Scientist: The target is a DUF3599 family protein from Clostridium, possibly just one domain of it, and the binder is an antibody Fv.

Target sequence: MKHNDKLVITRTSTVKDPATHIVKPVTETFPSTGFYSCRLGRANGSLVQMSPQGTFIQQLKLYVPDVNANVKAGDIATINGTTRYIVSNPYKPNNHHIEADVTYKEEV

Starting design: VH: QVQLVQSGAEVKKPGSSVKVSCKASGGTFSNYGISWVRQAPGQGLEWMGGILLIFGTANYAQKFQGRVTITADESTSTAYMELSSLRSEDTAVYYCARGLNFDYYYFDIWGQGTMVTVSS VL: DIQMTQSPSTLSASVGDRVTITCRASRDIYGFLAWYQQKPGKAPKLLIYLATKLASGVPSRFSGSGSGTEFTLTISSLQPDDFATYYCQQMWSLRGLTFGGGTKVEIK

Backbone model:
């Protein structure tokens, strides 16, 4: 299975300054430089037209060969610098690689 | 501190092309996206396209598809925007702008702008 | 393309006024929105990123709110330095970044 696509993960979290107790946002990318190799596939990925309001939802399966890649639920996955997805249900089958559901939404 | 320095103003005839440069200094270029945004006199901001250097990916606004080419030279930390088949409506200030994180195209550093005047 | 509709297009206000500018997206952009200030003859300046986060060096009288499709920029007490044109920008769609039409804040 070829993994020719390029993945960058973006995560926004909060940190509390221990001295001031001020909570501030922190945005991080993973990897810190470069990208993870990946592939998008159709496990249960299909076009889902959710409502008459015209919301288009596509769910695909993300495959990341690097089992140590930093991927968490709620992350934004940017694929090939062109498309953003929301990550859910990251999982490490047999500790070999990462699989996750990724969701793309577009209003039609 | 990173600065974006653009090439100088240009006066062009209709039908010609213009190539504007944007040099980054004082920091690394490889992890950032560079976008081009133009502003006609008295008008708002209009994104033309951008390049994500780590992916080698250029994206163009539909309006400019086929007329604009955006490239970069990582060795010189310089991005270029070439707009062809110029019309009088292309008279504008052209800005280059850098995103802080290459996953985000919010522009925290802007070049000084390059005035391009298209007149017969 | 994702259309960004700003309102009002022009606003007259006095020093000390609370000013609110609205930006509406044609689809869910989650929190991928920025606000810029521009003065005549100058490049735009980033004020707010990720809808709510204050950029470095920006006075605390500026705040951003909203998610999904409706966003606001608020200036809690307008200062003389704040007479400028303000733009919103979505960055959810990496193939088609779009700006709002702008809001000019003028002295009353």
């Amino acid at each position: 299975m070829k993994h020719n696509d390029k993945l960058v993960i973006t995560r926004t979290s909060t940190v509390k300054d221990p001295a001031t107790h001020i909570v501030k946002p922190v945005t991080e990318t993973f990897p810190s430089t470069g990208f993870y190799s990946c592939r998008l596939g159709r496990a249960n990925g299909s076009l889902v037209q959710m409502s008459p309001q015209g919301t288009f939802i596509q769910q695909l399966k993300l495959y990341v060969p690097d089992v140590n890649a930093n991927v968490k639920a709620g992350d934004i996955a940017t694929i090939n610098g062109t498309t953003r997805y929301i990550v859910s249900n990251p999982y490490k089958p047999n500790n070999h690689h990462i699989e996750a559901d990724v969701t793309y939404k577009e209003e039609v | 501190q990173v600065q974006l320095v653009q090439s100088g103003a240009e006066v062009k005839k209709p039908g010609s092309s213009v190539k504007v440069s944007c040099k980054a200094s004082g920091g690394t270029f490889s992890n950032y996206g560079i976008s081009w945004v133009r502003q006609a006199p008295g008008q708002g901001l209009e994104w033309m396209g951008g390049i994500l250097l780590i992916f080698g990916t250029a994206n163009y606004a539909q309006k400019f598809q086929g007329r604009v080419t955006i490239t970069a030279d990582e060795s010189t930390s310089t991005a270029y925007m070439e707009l062809s088949s110029l019309r009088s409506e292309d008279t504008a200030v052209y800005y280059c702008a850098r995103g802080l994180n290459f996953d985000y195209y919010y522009f925290d550093i802007w070049g000084q702008g390059t005035m391009v005047t298209v007149s017969s | 393309d994702i259309q960004m509709t700003q309102s009002p297009s022009t606003l007259s206000a006095s020093v000390g006024d609370r000013v609110t500018i609205t930006c509406r997206a044609s689809r869910d952009i989650y929190g991928f929105l920025a606000w810029y200030q521009q003065k005549p003859g100058k490049a735009p300046k980033l004020l707010i990123y990720l809808a709510t986060k204050l950029a470095s060096g920006v006075p605390s009288r500026f705040s951003g709110s909203g998610s999904g499709t409706e966003f606001t920029l608020t200036i809690s007490s307008l200062q003389p330095d704040d007479f400028a044109t303000y733009y919103c920008q979505q960055m959810w769609s990496l193939r088609g970044l779009t700006f709002g039409g702008g809001t000019k804040v003028e002295i009353k």

Where does the antibody sit?

Colleague: Mostly on strands, including target V8, T10, P25, T27, I76, T82, R84 and I86, with loop residues G34, F35, N80 and G81 alongside. Numbering runs sequentially along each chain, not by an antibody scheme. All structures and outcomes here are computed, so they are plausible estimates rather than measurements. Each step is compared with the reference, the best design so far.

Scientist: What does light-chain L50G do? That CDR-L2 leucine only grazes target T12 and T27.

Colleague: Predicted binding is essentially unchanged, so the starting design remains the reference. Glycine makes no lasting contact, while heavy-chain I54 gains a backbone hydrogen bond to target K6. The leucine probably contributes little here.

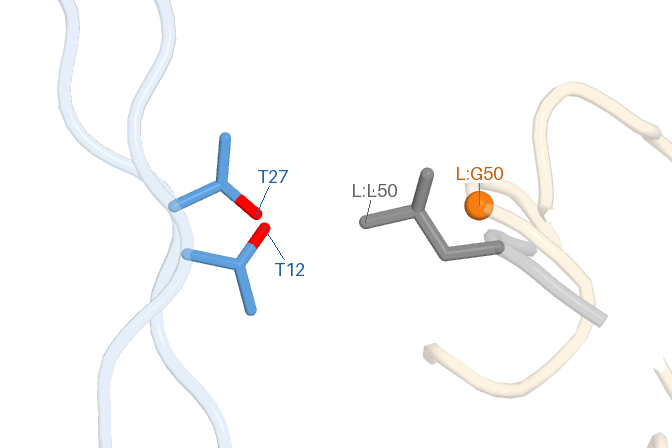
Light-chain L50G near target T12 and T27, with the old side chain gray, the new one orange and target residues blue. Dashes in these pictures mark polar contacts in a single prediction; the discussion ignores those that don't recur across predictions.

Scientist: And light-chain T52F, in the same loop? The threonine has no consistent contact with the target.

Colleague: It is predicted to bind more tightly and becomes the reference. The phenylalanine reaches target P25, although heavy-chain Y104 loses its contact with target T10. Aromatic rings stack well against proline, so the gain plausibly comes from covering a surface that threonine cannot reach.

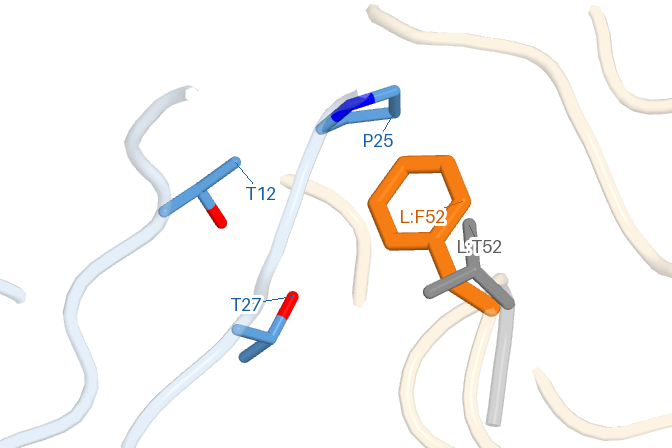
Light-chain T52F with target T12, P25 and T27, the old binder laid onto the new pose.

Scientist: In CDR-L3, light-chain M91 hydrogen-bonds to target R84 through its backbone. What about M91D?

Colleague: It scores level with the reference and is not kept. Aspartate preserves the backbone bond and adds a salt bridge to R84. The cost of stripping water from both charges may cancel what their pairing gains.

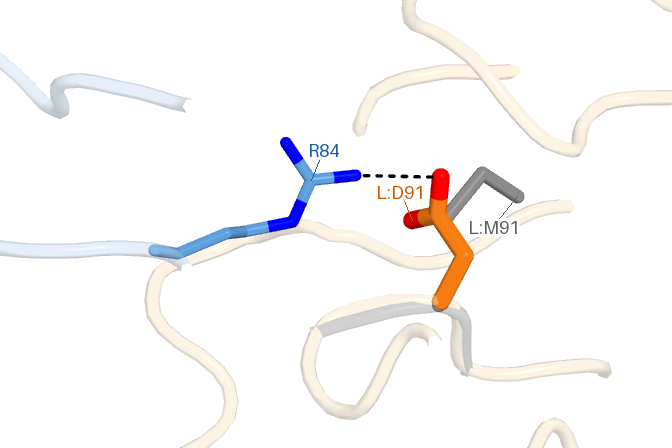
Light-chain M91D beside target R84.

Scientist: Heavy-chain D103, in CDR-H3, lies against target V8 and T78 and makes a backbone hydrogen bond to R84. How does D103A fare?

Colleague: That mutation is predicted to weaken binding, so it is dropped. The alanine holds no stable contact. Since even the backbone bond disappears, I suspect that in this setting the loop sits differently without the aspartate.

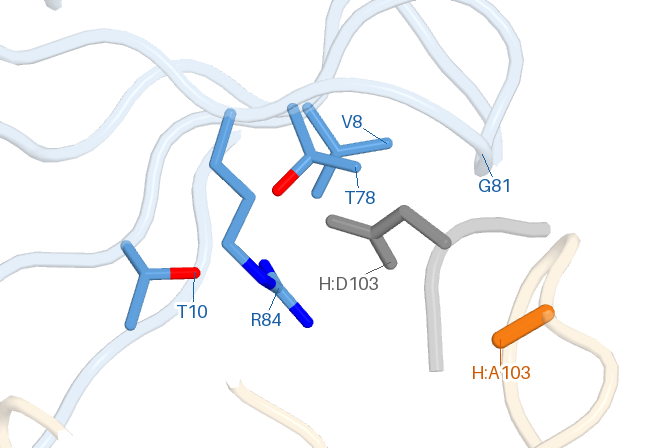
Heavy-chain D103A among target V8, T10, T78, G81 and R84.

Scientist: Take heavy-chain F102G together with light-chain Y30F/F52I. Heavy-chain F102 rests on target G34 and F35, light-chain Y30 on I76 and I86, and light-chain F52 on P25.

Colleague: The combination scores far below the reference and is discarded. The prediction cannot place the antibody reliably, so there are no new contacts to interpret. Removing aromatic rings from separate parts of the interface could be costly, but no single mutation can be blamed.

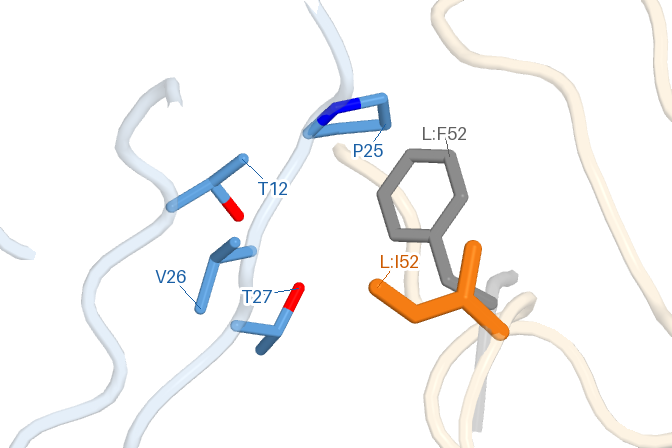
Light-chain F52I with target T12, P25, V26 and T27.

Scientist: What happens with light-chain Y30D alone, replacing the CDR-L1 tyrosine that covers target I76 and I86?

Colleague: The design is predicted to bind more weakly, and the reference stands. Aspartate just brushes I76, and a new contact between light-chain L94 and target T83 does not compensate. A short, charged side chain is probably a poor cover for these hydrophobic isoleucines.

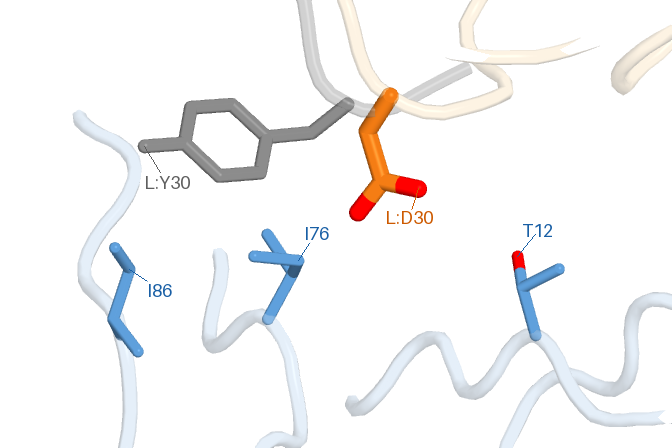
Light-chain Y30D near target T12, I76 and I86.

Scientist: Back at light-chain M91, with its backbone bond to target R84, what does M91Q do?

Colleague: It makes no clear difference to predicted binding and is set aside. Glutamine keeps the same bond. Methionine, aspartate and glutamine all perform similarly, which suggests the backbone matters more here than the side chain.

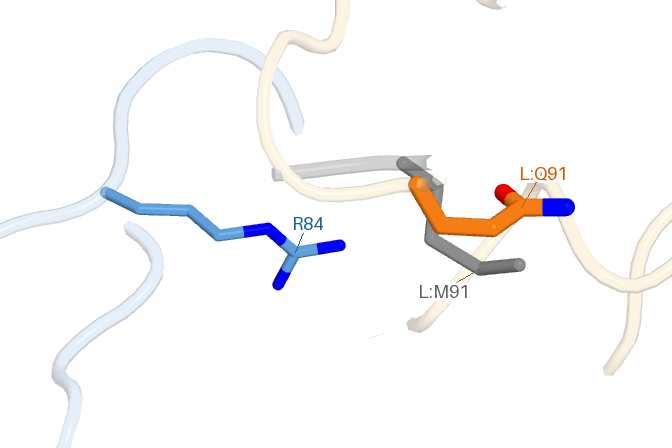
Light-chain M91Q beside target R84.

Scientist: Heavy-chain F55, in CDR-H2, touches target K6 and N80. How about F55I?

Colleague: The two designs score about equally, so phenylalanine stays. Isoleucine retains N80 but loses K6, and light-chain K53 picks up target T27. A smaller hydrophobic side chain seems sufficient here.

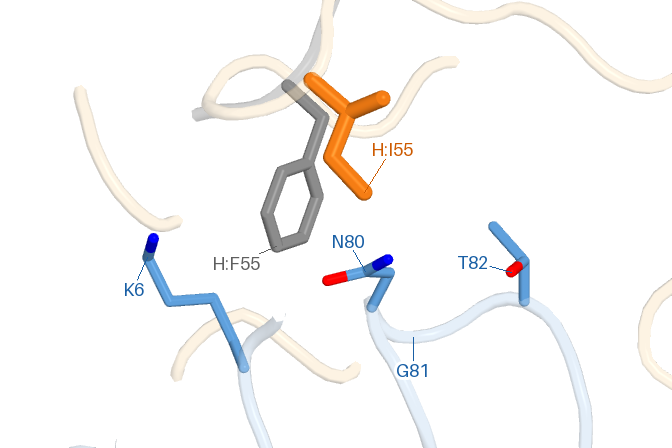
Heavy-chain F55I with target K6, N80, G81 and T82.

Scientist: Light-chain F32, in CDR-L1, nestles against target T10, I76 and R84. What comes of F32Y?

Colleague: It is predicted to weaken binding and is not carried forward. Tyrosine keeps those contacts and even adds a hydrogen bond to T10, so the contacts don't explain the result. Perhaps burying the hydroxyl costs more than its bond returns.

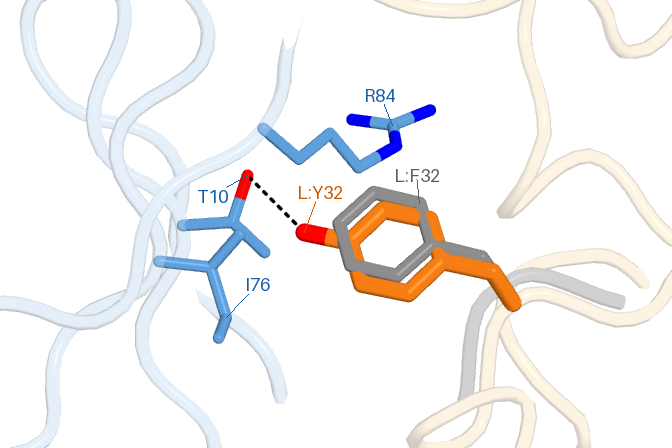
Light-chain F32Y among target T10, I76 and R84.

Scientist: Consider heavy-chain F29L with light-chain F52S/L94P. Heavy-chain F29, in CDR-H1, has no regular target contact. Light-chain F52 lies on target P25, and light-chain L94, in CDR-L3, meets G81, T82 and R84.

Colleague: This one scores below the reference, which is retained. Heavy-chain L29 stays off the target, light-chain S52 only skims V26 and T27, and light-chain P94 keeps just T82. Heavy-chain L52 also loses target G81, heavy-chain F55 loses K6, and light-chain Y30 loses I86. Thinner packing is a likely cause, though this step cannot divide it among the mutations.

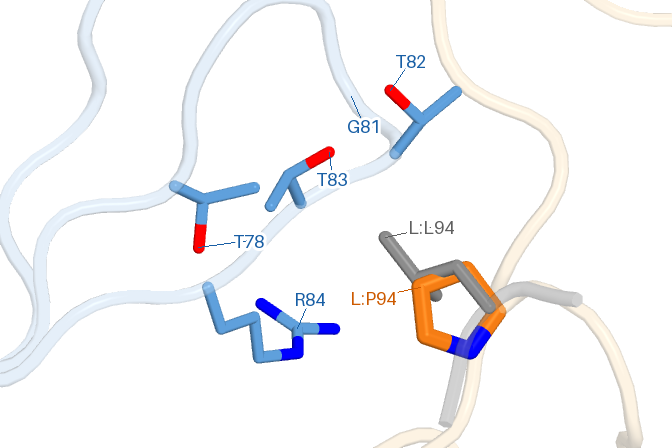
Light-chain L94P with target T78, G81, T82, T83 and R84.

Scientist: What about heavy-chain D103A/Y105R with light-chain M91D? Heavy-chain D103 touches target V8 and T78, and its neighbor Y105 hardly reaches G81. Both D103 and light-chain M91 make backbone bonds to target R84.

Colleague: Together they are predicted to strengthen binding, and all three enter the reference. This time heavy-chain A103 keeps V8, T78 and the backbone bond to R84. Heavy-chain R105 hydrogen-bonds to the backbone of target G81, which heavy-chain F102 now touches too. Light-chain D91 keeps its backbone bond and forms the salt bridge with R84.

Scientist: Yet D103A alone scores below its reference, and M91D alone scores level.

Colleague: Yes, so context appears to matter. The arginine may anchor CDR-H3 so that alanine is tolerated, or moving the negative charge may suit target R84. Y105R has no step of its own, so the credit belongs to the combination.

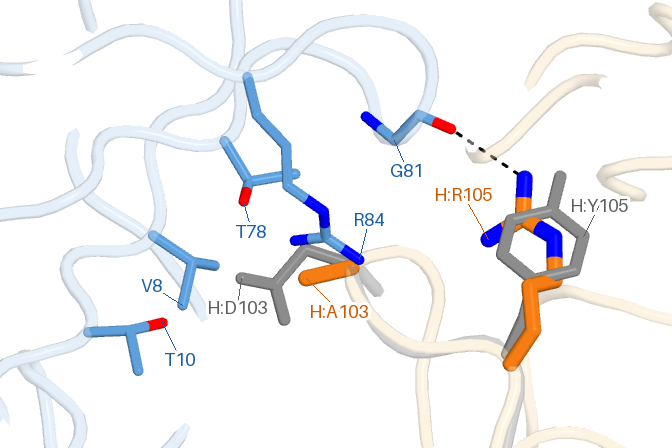
Heavy-chain D103A/Y105R with target V8, T10, T78, G81 and R84.

Scientist: Light-chain G96, in CDR-L3, makes no persistent contact with the target. What does G96S do?

Colleague: The design is predicted to bind more tightly and takes over as the reference. Serine makes no such contact either, so the interface offers no direct explanation. Replacing a flexible glycine might steady the loop that binds target R84.

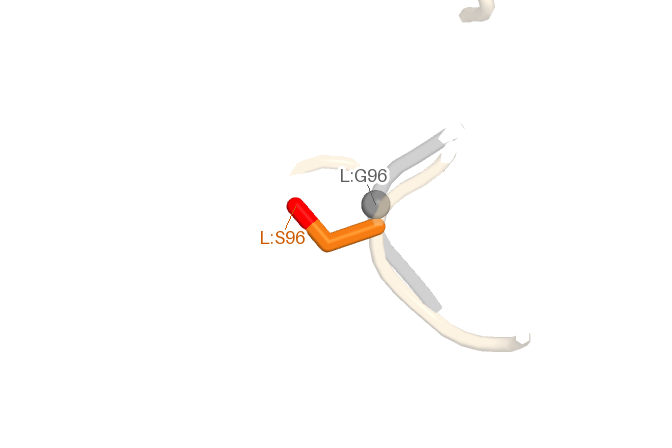
Light-chain G96S, with no target residue close enough to be drawn.

Scientist: And light-chain F32P, where the phenylalanine still meets target T10, I76 and R84?

Colleague: It is predicted to bind far more weakly and is rejected. Proline has no stable hold on the target, and the antibody shifts. Heavy-chain I54 trades target K6 for G34, heavy-chain F55 gains V8 and T78, and heavy-chain F102 loses K6 and F35. The ring probably helps seat the whole antibody, and proline may also distort CDR-L1.

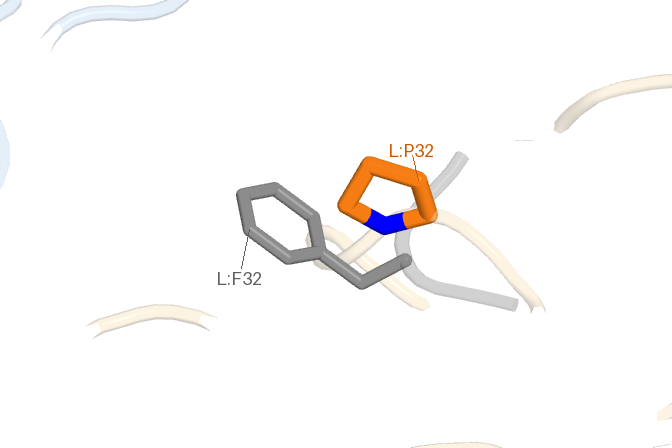
Light-chain F32P, with the old binder laid onto the new pose and no target residue close enough to be drawn.

Scientist: How does light-chain L94P do by itself? In the current reference, the leucine lies against target T82 and R84.

Colleague: It scores below the reference, so leucine stays. Proline holds T82 but loses R84, and heavy-chain R105 loses its bond to the backbone of target G81. Leucine's reach toward R84 seems useful, and proline may reshape the loop. This mutation could also account for some of the earlier combination's decline.

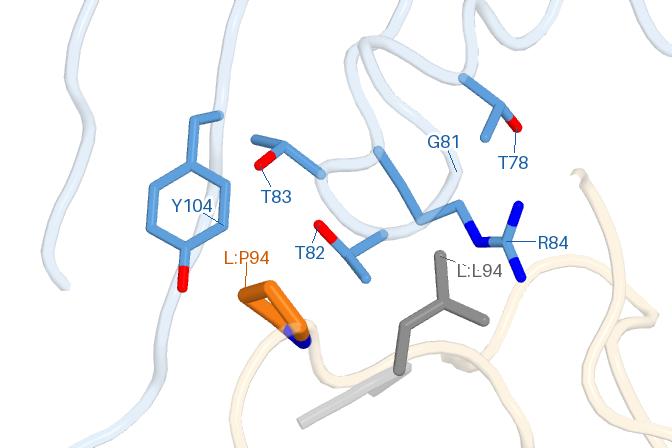
Light-chain L94P with target T78, G81, T82, T83, R84 and Y104.

Scientist: Next door, light-chain R95 makes only glancing contact with target T82, T83 and Y104. What about R95K?

Colleague: Predicted binding stays about the same, and the reference is unchanged. Lysine settles against T82. Both side chains are long and positive, and this seemingly peripheral position accepts either.

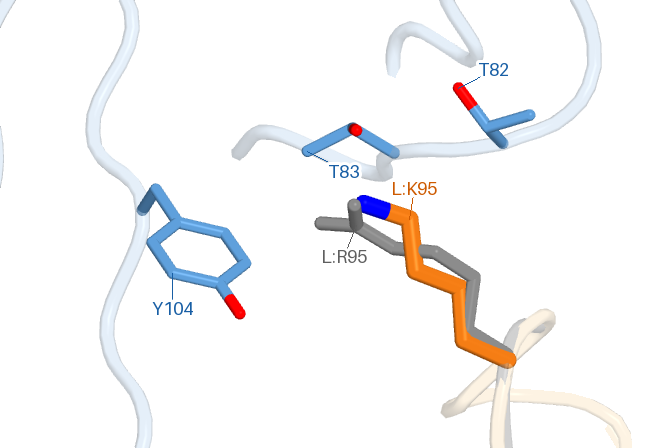
Light-chain R95K near target T82, T83 and Y104.

Scientist: Which design comes out best overall?

Colleague: The one carrying heavy-chain D103A/Y105R and light-chain T52F/M91D/G96S. It is predicted to bind far more tightly than the start, and its interface is modelled with confidence.

Final design: VH: QVQLVQSGAEVKKPGSSVKVSCKASGGTFSNYGISWVRQAPGQGLEWMGGILLIFGTANYAQKFQGRVTITADESTSTAYMELSSLRSEDTAVYYCARGLNFAYRYFDIWGQGTMVTVSS VL: DIQMTQSPSTLSASVGDRVTITCRASRDIYGFLAWYQQKPGKAPKLLIYLAFKLASGVPSRFSGSGSGTEFTLTISSLQPDDFATYYCQQDWSLRSLTFGGGTKVEIK

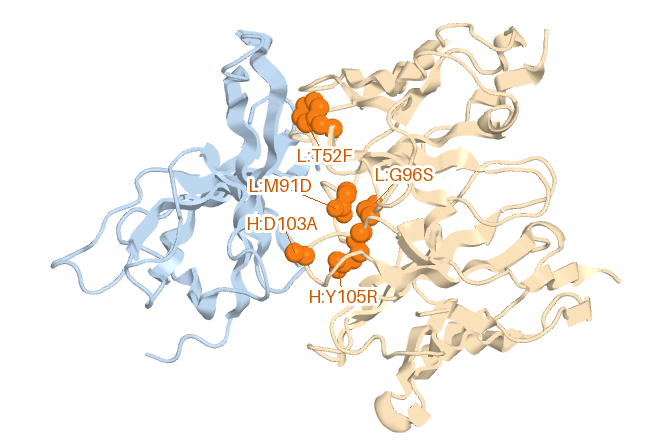
The whole final complex, with the target pale blue, the binder pale orange and side chains that differ from the start shown as orange spheres.

Scientist: So what does this target want from a binder?

Colleague: The predictions favor a binder organized around target R84. Heavy-chain A103 and light-chain D91 and W92 make backbone hydrogen bonds to it, while light-chain F32, W92 and L94 surround it with hydrophobic side chains. They also favor aromatic rings on nearby nonpolar surfaces: light-chain F32 against target I76, Y30 over I76 and I86, and F52 on P25. In the final model, heavy-chain F102 covers target K6, V8, F35, N80 and G81, and heavy-chain Y104 hydrogen-bonds to T10 and T29.

Heavy-chain A103 and R105 with light-chain D91 are favored as a set, and serine is preferred to glycine at light-chain 96. Light-chain 50, 91 and 95 and heavy-chain 55 tolerate the single substitutions tried.

The predictions argue against proline at light-chain 32 or 94, tyrosine at light-chain 32, aspartate at light-chain 30, heavy-chain D103A on its own, and stripping several aromatic contacts at once. An added hydrogen bond or salt bridge does not by itself guarantee tighter predicted binding.